User: This minibinder covers an acidic surface of the molecular chaperone DnaK from an Oceanospirillaceae bacterium, formed by loops and the edges of helices.

Target: MSLSEKDLLAMPADDYMNDVQISFFKQRLLDKQRVLQERLNGHQKVMVGERAPDAADMASGEESRSLAMSFVSRDTAELKRVSLALAAITEDEYGYCQETGVEIGIPRLLAVPESLYSVEAMSVIEAQRQHLRGVA

Starting binder: PPSPEARREVARLEMILAVMERRGSSPNKIRQARKLVARLRAAADGRRSPDGISPAQWRRLARRVRALP

In silico complex, binder last:
Amino acid sequence: MSLSEKDLLAMPADDYMNDVQISFFKQRLLDKQRVLQERLNGHQKVMVGERAPDAADMASGEESRSLAMSFVSRDTAELKRVSLALAAITEDEYGYCQETGVEIGIPRLLAVPESLYSVEAMSVIEAQRQHLRGVA
Amino acid sequence: PPSPEARREVARLEMILAVMERRGSSPNKIRQARKLVARLRAAADGRRSPDGISPAQWRRLARRVRALP
């Protein structure tokens, strides 16, 4: 019998990141990793295999290859975030903000299981990026 | 990062864990505190693997132990 999202949200606060919750998010991250890896492999085959020798195929293949390169970039970045979250589980750090150490929270992790920072920390980081970018 | 300061900090965290165990804090909190303190103690004594614990990771883990009670 698998846990539902309602079951996780109903658990007492003292149970935060117990074995049950960790297993739930680990499985979601593993599933997401598998899907992303499969998508990435497919896009990479299009990107490489669309080097057809004739001009008409190359023109259509260039459009397809350009689109695949965009998907590869996006999926690679997301896969990296998923991999970092899985590493955090191994290091017993998952579910806690890597900037401040506070709980990220079950609702945020249900929406974005690869989150490594609290919403509050992300707001500070984003504000600092805009300031530094403007000063650079 | 072995140092006298790191060893003193771990000793304080070990006292927090001992209080949690004596008071009967939730089993989940005690389990997490034990894992974190053991990692920090190993690092303070220089027993950790070649990668060790970075200063940022040390601060995050120490903060978590203090927040668990």
């Amino acid at each position: 019998m698998s846990l539902s999202e309602k079951d996780l949200l109903a658990m007492p606060a003292d149970d935060y990141m117990n074995d049950v919750q960790i297993s739930f998010f680990k499985q979601r991250l593993l599933d997401k990793q598998r899907v992303l890896q499969e998508r990435l492999n497919g896009h990479q085959k299009v990107m490489v295999g669309e080097r057809a020798p004739d001009a008409a195929d190359m023109a259509s293949g260039e459009e397809s290859r350009s689109l695949a390169m965009s998907f590869v970039s996006r999926d690679t970045a997301e896969l990296k975030r998923v991999s970092l979250a899985l590493a955090a589980i191994t290091e017993d750090e998952y579910g806690y903000c890597q900037e401040t150490g506070v709980e990220i929270g079950i609702p945020r992790l249900l929406a974005v299981p690869e989150s490594l920072y609290s919403v509050e920390a992300m707001s500070v980081i984003e504000a600092q990026r805009q300031h530094l970018r403007g000063v650079a | 990062p072995p140092s006298p300061e790191a060893r003193r900090e771990v000793a304080r965290l070990e006292m927090i864990l001992a209080v949690m165990e004596r008071r009967g804090s939730s089993p989940n909190k005690i389990r997490q505190a034990r894992k974190l303190v053991a990692r920090l103690r190993a690092a303070a004594d220089g027993r950790r693997s070649p990668d060790g614990i970075s200063p940022a990771q040390w601060r995050r883990l120490a903060r978590r132990v203090r927040a668990l009670p």

How do they fit together?

Advisor: The binder's second helix runs from the target's D14 and Y16 across to E91 and D92, while its third faces the target's stretch from D92 to Q98. All structures and binding effects here are computed, not measured. Each mutant is compared with the template, the best binder so far.

User: What does R39K do, in the binder's second helix?

Advisor: It is predicted to bind about as tightly, so the template stays. Like arginine, lysine forms a salt bridge with the target's E91 and a hydrogen bond to its backbone. Either long, positive side chain seems adequate here.

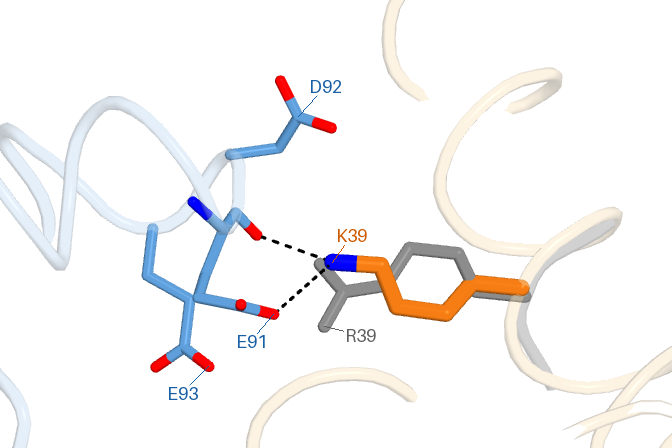
R39K beside the target's E91, D92 and E93, with the old side chain gray, the new one orange and target residues blue. These views use one predicted model apiece and draw its polar contacts as dashes; the discussion ignores those that don't recur across predictions.

User: And R63L, in the third helix?

Advisor: The calculation has no preference, and R63 stays. Arginine only grazes the target's T100, and leucine merely brushes E99, T100 and G101. The binder's N28 loses its contact with the target's D15, at no apparent cost.

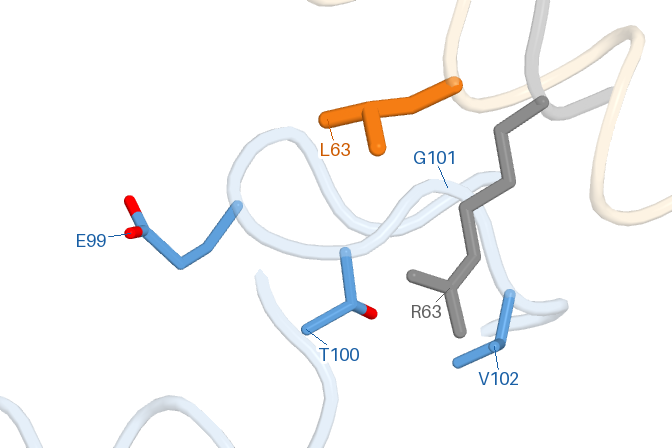
R63L near the target's E99, T100, G101 and V102.

User: What about shortening Q32 with Q32N?

Advisor: That is expected to hurt. Glutamine in the second helix hydrogen-bonds to the target's Y16 backbone and to Y96, whereas asparagine only skims Y16. The binder's N28 also slips off the target's D15. The amide is retained, but one carbon less probably leaves it out of reach.

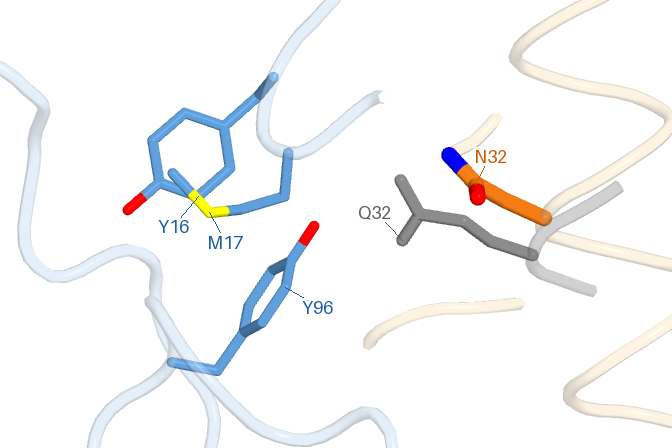
Q32N with the target's Y16, M17 and Y96.

User: How does N28D fare, near the start of that helix?

Advisor: It is strongly disfavored by the calculation, which finds no reliable placement for the binder. Asparagine hydrogen-bonds to the backbone of the target's D14 and Y16 and rests against D15 and N18. Aspartate has a similar shape, but it cannot donate hydrogen bonds and would bring negative charge to an acidic loop.

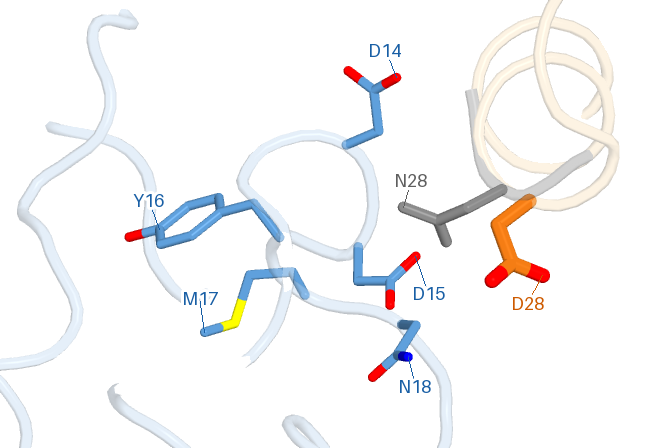
N28D laid onto the template's pose, beside the target's D14 through N18.

User: What happens with N28D+R39K+R64V?

Advisor: This mutant is predicted to bind far more weakly, with an uncertain pose. Valine in the third helix could hardly reproduce R64's hydrogen bond to the target's D92 backbone or its contact with Y96. But N28D alone is already very damaging in the calculation and R39K alone is neutral, so the cost of R64V remains unknown.

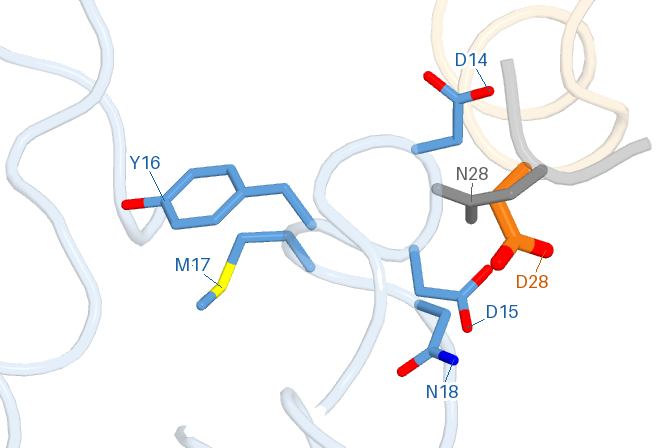
N28D from the triple mutant, overlaid on the template's pose near the target's D14 through N18.

User: And S26N+K35D+Q57P?

Advisor: Together they are expected to hurt badly, and no dependable complex emerges. In the template, the loop residue S26 touches the target's D14, K35 pairs with D92, and Q57 hydrogen-bonds to E93. Aspartate would turn an attraction into a repulsion, and proline would remove a hydrogen-bond donor and might distort the third helix. Both are plausible causes, but no change is isolated.

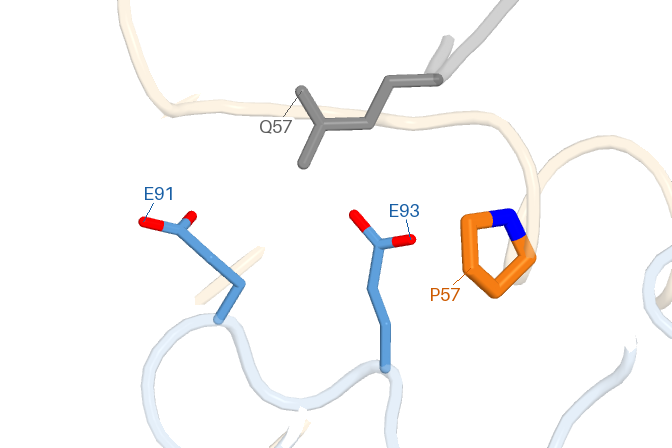
Q57P laid onto the template's pose, near the target's E91 and E93.

User: What about K35R+R63A+R66E?

Advisor: Predicted binding is about the same, so none is carried forward. R35 keeps the salt bridge to the target's D92 and also leans against it, while the binder's R39 gains a salt bridge to E93. A63 gives up a faint touch on the target's T100, and position 66 has no lasting contact either way. The charge pairing seems to survive this swap of positive residues.

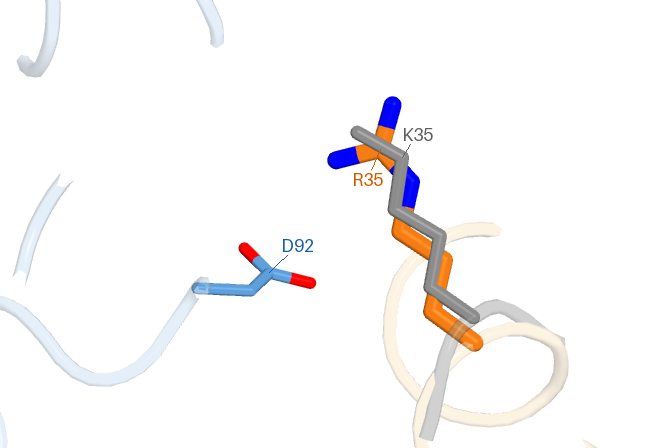
K35R beside the target's D92.

User: How about R39M+R60T+R64K?

Advisor: The calculation heavily disfavors it and cannot place the binder with confidence. The template's R39 and R60 form salt bridges with the target's E91 and E93, which methionine and threonine cannot do. Lysine keeps the charge of R64, which meets the target's D92 backbone and Y96, but has a different tip. The blame cannot be divided among these changes.

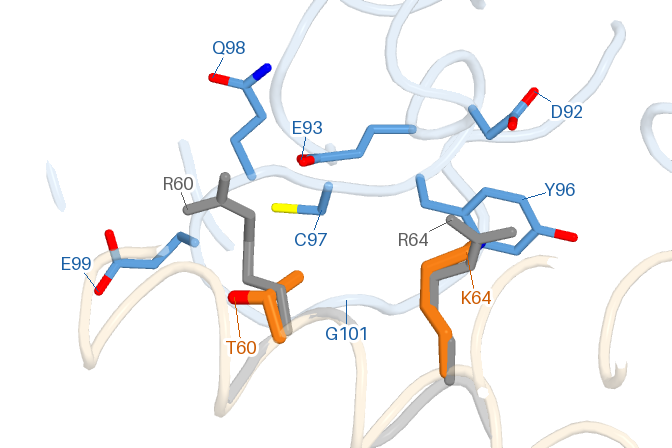
R64K and R60T overlaid on the template's pose, near the target's D92, E93, Y96 and Q98.

User: What does Q32M do?

Advisor: It is expected neither to help nor to hurt, so Q32 stays. Methionine gives up the hydrogen bonds to the target's Y16 and Y96 and lies against Y96 instead, while the binder's K29 loses some contact with D14. Taken with Q32N, this suggests that reach matters here, and that nonpolar contact can stand in for hydrogen bonding.

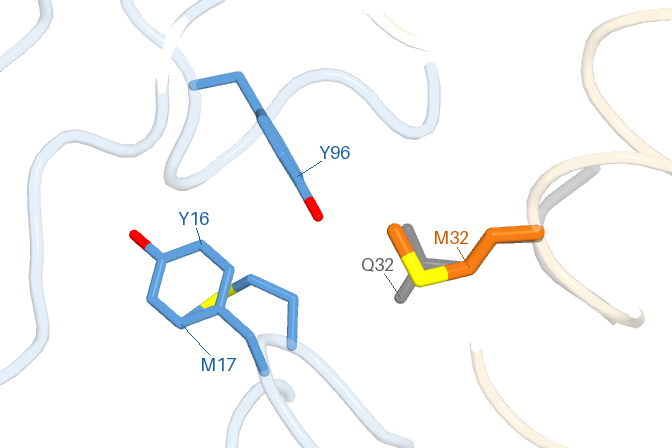
Q32M with the target's Y16, M17 and Y96.

User: And R60Q, in the third helix?

Advisor: The mutant is predicted to bind much like the template, which is retained. Glutamine still touches the target's Q98 but loses the salt bridge to E93, and the binder's L61 also leaves E93. The binder's R39 picks up a salt bridge to that glutamate, which may compensate.

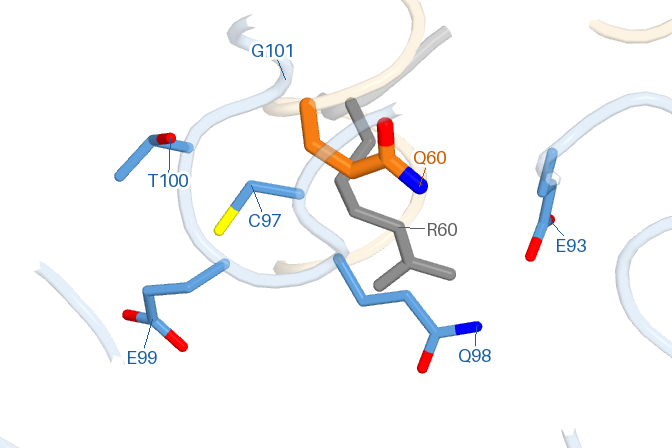
R60Q near the target's E93 and C97 through G101.

User: What about L36K, in the second helix?

Advisor: It is predicted to bind much more weakly, without a trustworthy pose. Leucine only grazes the target's D92, so its contacts do not explain the result. It may support the binder's own helix packing, where a charge would be costly even with an acidic target nearby.

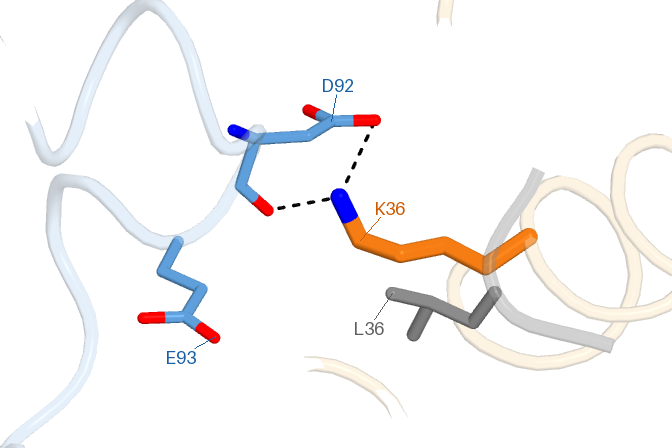
L36K near the target's D92 and E93.

User: How does Q57R fare?

Advisor: It is expected to help, and it becomes the template. Glutamine's hydrogen bond to the target's E93 gives way to a salt bridge, and the binder's R39 now pairs with E93 too. A long, positive side chain on this part of the third helix probably suits the target's cluster of E91, D92 and E93.

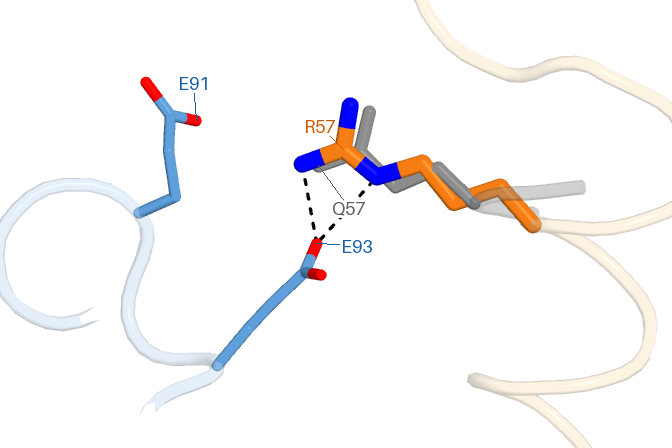
Q57R beside the target's E91 and E93.

User: And N28L?

Advisor: The calculation strongly disfavors it, and the binder's position becomes uncertain. Leucine is close to asparagine in size but cannot hydrogen-bond to the backbone of the target's D14 and Y16. Since aspartate is also disfavored, the likely requirement is a neutral amide that can donate to this loop.

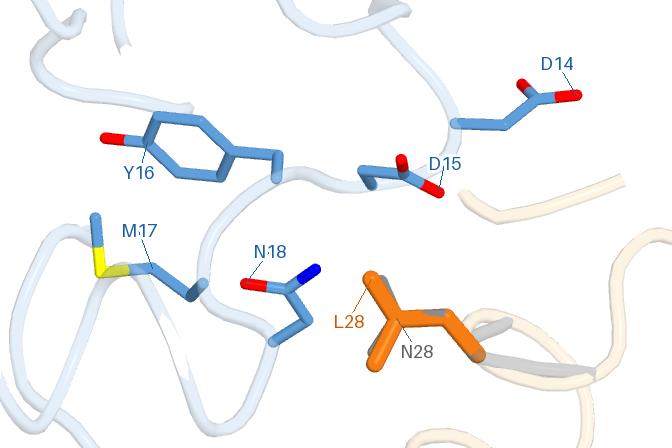
N28L laid onto the template's pose, beside the target's D14 through N18.

User: What does L61Y do, in the third helix?

Advisor: This mutant is predicted to bind more tightly and takes over as the template, alongside R57. Tyrosine keeps leucine's contact with the target's E93 and adds a hydrogen bond to the E91 backbone, presumably through its hydroxyl.

Other contacts shift as well. The binder's R31 and Q32 gain hydrogen bonds to the target's M17 backbone, and R31 pairs with D19. The binder's R39 gives up its E91 backbone bond and E93 salt bridge, and K29 loses some contact with D14. The benefit may therefore extend beyond the tyrosine itself.

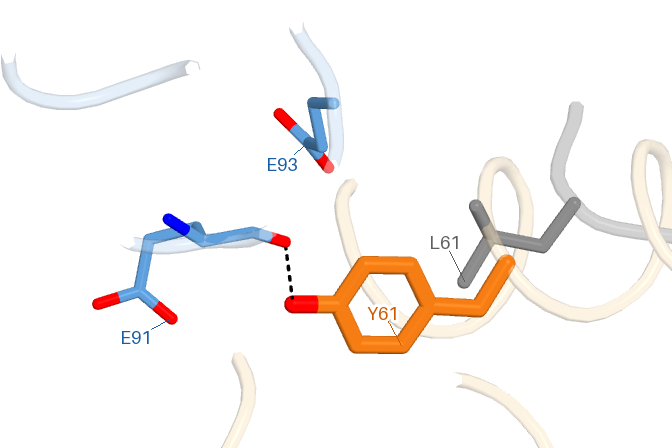
L61Y beside the target's E91 and E93.

User: What about R57T?

Advisor: It is expected to hurt. Arginine lies against the target's E91 and E93 and forms a salt bridge with E93, while short, neutral threonine makes no lasting contact. The binder's Y61 gains a hydrogen bond to E93, but its R31 and Q32 lose their links to the target's D19 and M17, respectively. R57 stays.

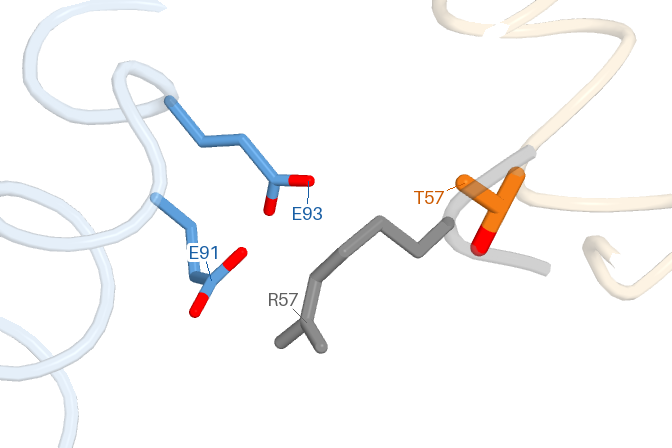
R57T near the target's E91 and E93.

User: And M15E+A67R+P69A?

Advisor: The combination is favored by the calculation, and all three changes enter the template. Alanine at 67 has no stable contact, whereas arginine reaches from the third helix to hydrogen-bond with the target's T100 backbone and rest against G101. Binder positions 15, in the first helix, and 69, at the tail, stay clear of the target before and after. The new R67 contacts are a plausible explanation, but no mutant separates the three.

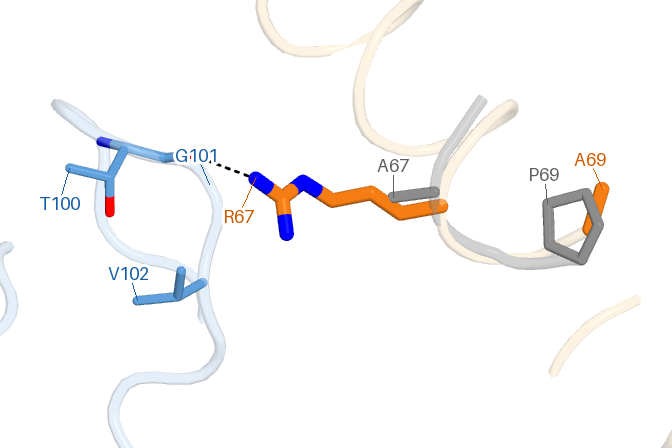
A67R and P69A with the target's T100, G101 and V102.

User: What happens with R64K on its own?

Advisor: It is predicted to bind far more weakly. Lysine keeps both the hydrogen bond to the target's D92 backbone and the contact with Y96, so the local contacts do not account for the drop. The binder's Q32 does lose its hydrogen bond to Y96, while R39 gains one to the E91 backbone. Perhaps arginine's broad, flat tip organizes the area around Y96 better than lysine can.

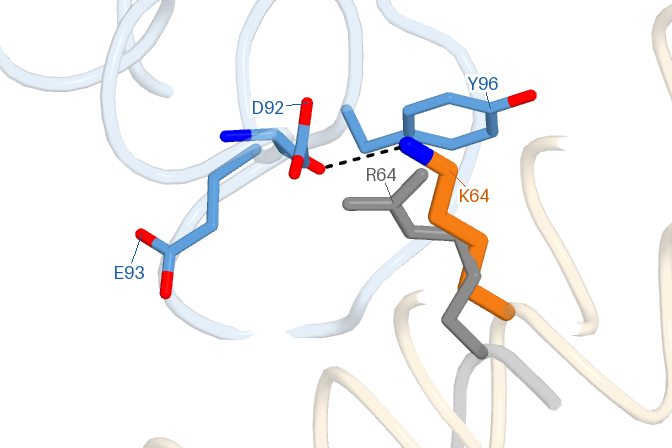
R64K with the target's D92, E93 and Y96.

User: How does R57T fare on the current template?

Advisor: Here it is expected to hurt severely. Threonine again loses arginine's hold on the target's E91 and E93. The binder's R39, R60 and Y61 find new hydrogen bonds, but R39 loses its bond to the target's T90 backbone and Q32 its bond to M17. The rearrangement apparently cannot replace R57.

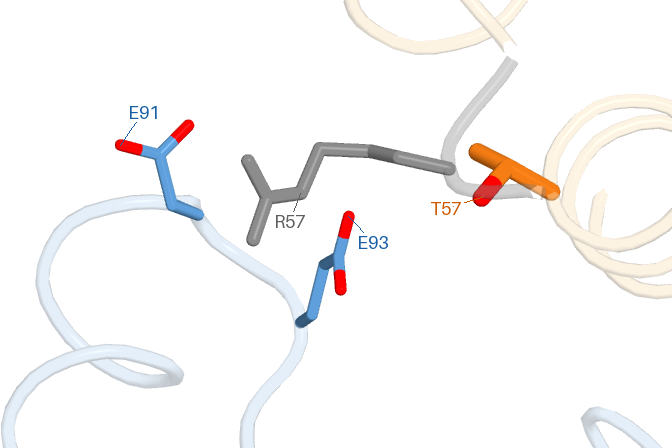
R57T on the updated template, near the target's E91 and E93.

User: And R57L?

Advisor: Leucine is disfavored by the calculation, so R57 stays. It still touches the target's E93 but loses the salt bridge and the contact with E91. The binder's R39 also loses its salt bridge to E91, although K35 and R60 settle against D92 and E93. Glutamine, threonine and leucine all trail arginine here, which points to positive charge combined with reach.

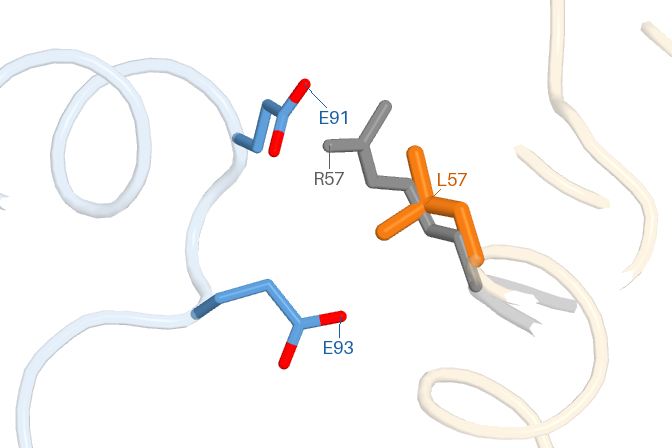
R57L beside the target's E91 and E93.

User: Which design is best overall?

Advisor: The one carrying M15E+Q57R+L61Y+A67R+P69A. It has a confidently modelled interface and is predicted to bind far more tightly than the starting binder.

Final binder: PPSPEARREVARLEEILAVMERRGSSPNKIRQARKLVARLRAAADGRRSPDGISPARWRRYARRVRRLA

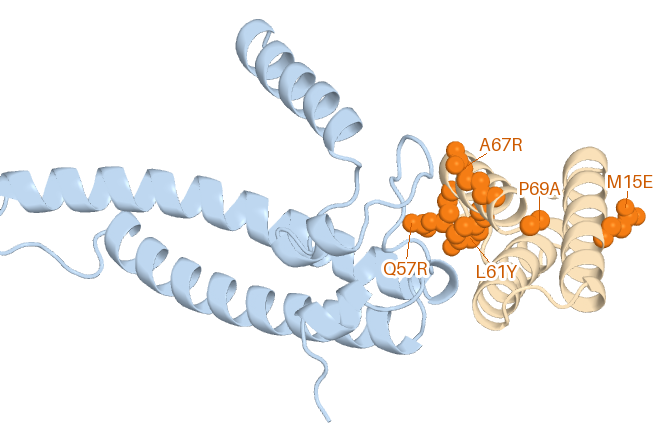
The final complex, with the target pale blue, the binder pale orange and side chains that differ from the start as orange spheres.

User: What does this target want from a binder?

Advisor: The predictions favor hydrogen bonds to its backbone together with well-placed positive charges. At the target's D14 to N18 loop, they favor asparagine at binder position 28. Position 32 needs enough length to reach the target's Y96, with glutamine or methionine serving.

Around the target's E91, D92 and E93, they favor arginine at binder positions 57 and 64 and tyrosine at 61, while positions 35 and 39 appear to accept lysine or arginine. Arginine at 67 extends the interface to the target's T100 and G101, though its support comes only from a combined mutant. Positions 60 and 63 look more forgiving.

The changes to avoid, by these predictions, are aspartate or leucine at 28, shortening 32 to asparagine, uncharged residues at 57, and lysine at 36 or 64. Even on this acidic surface, positive charge appears to help only when its position and shape fit.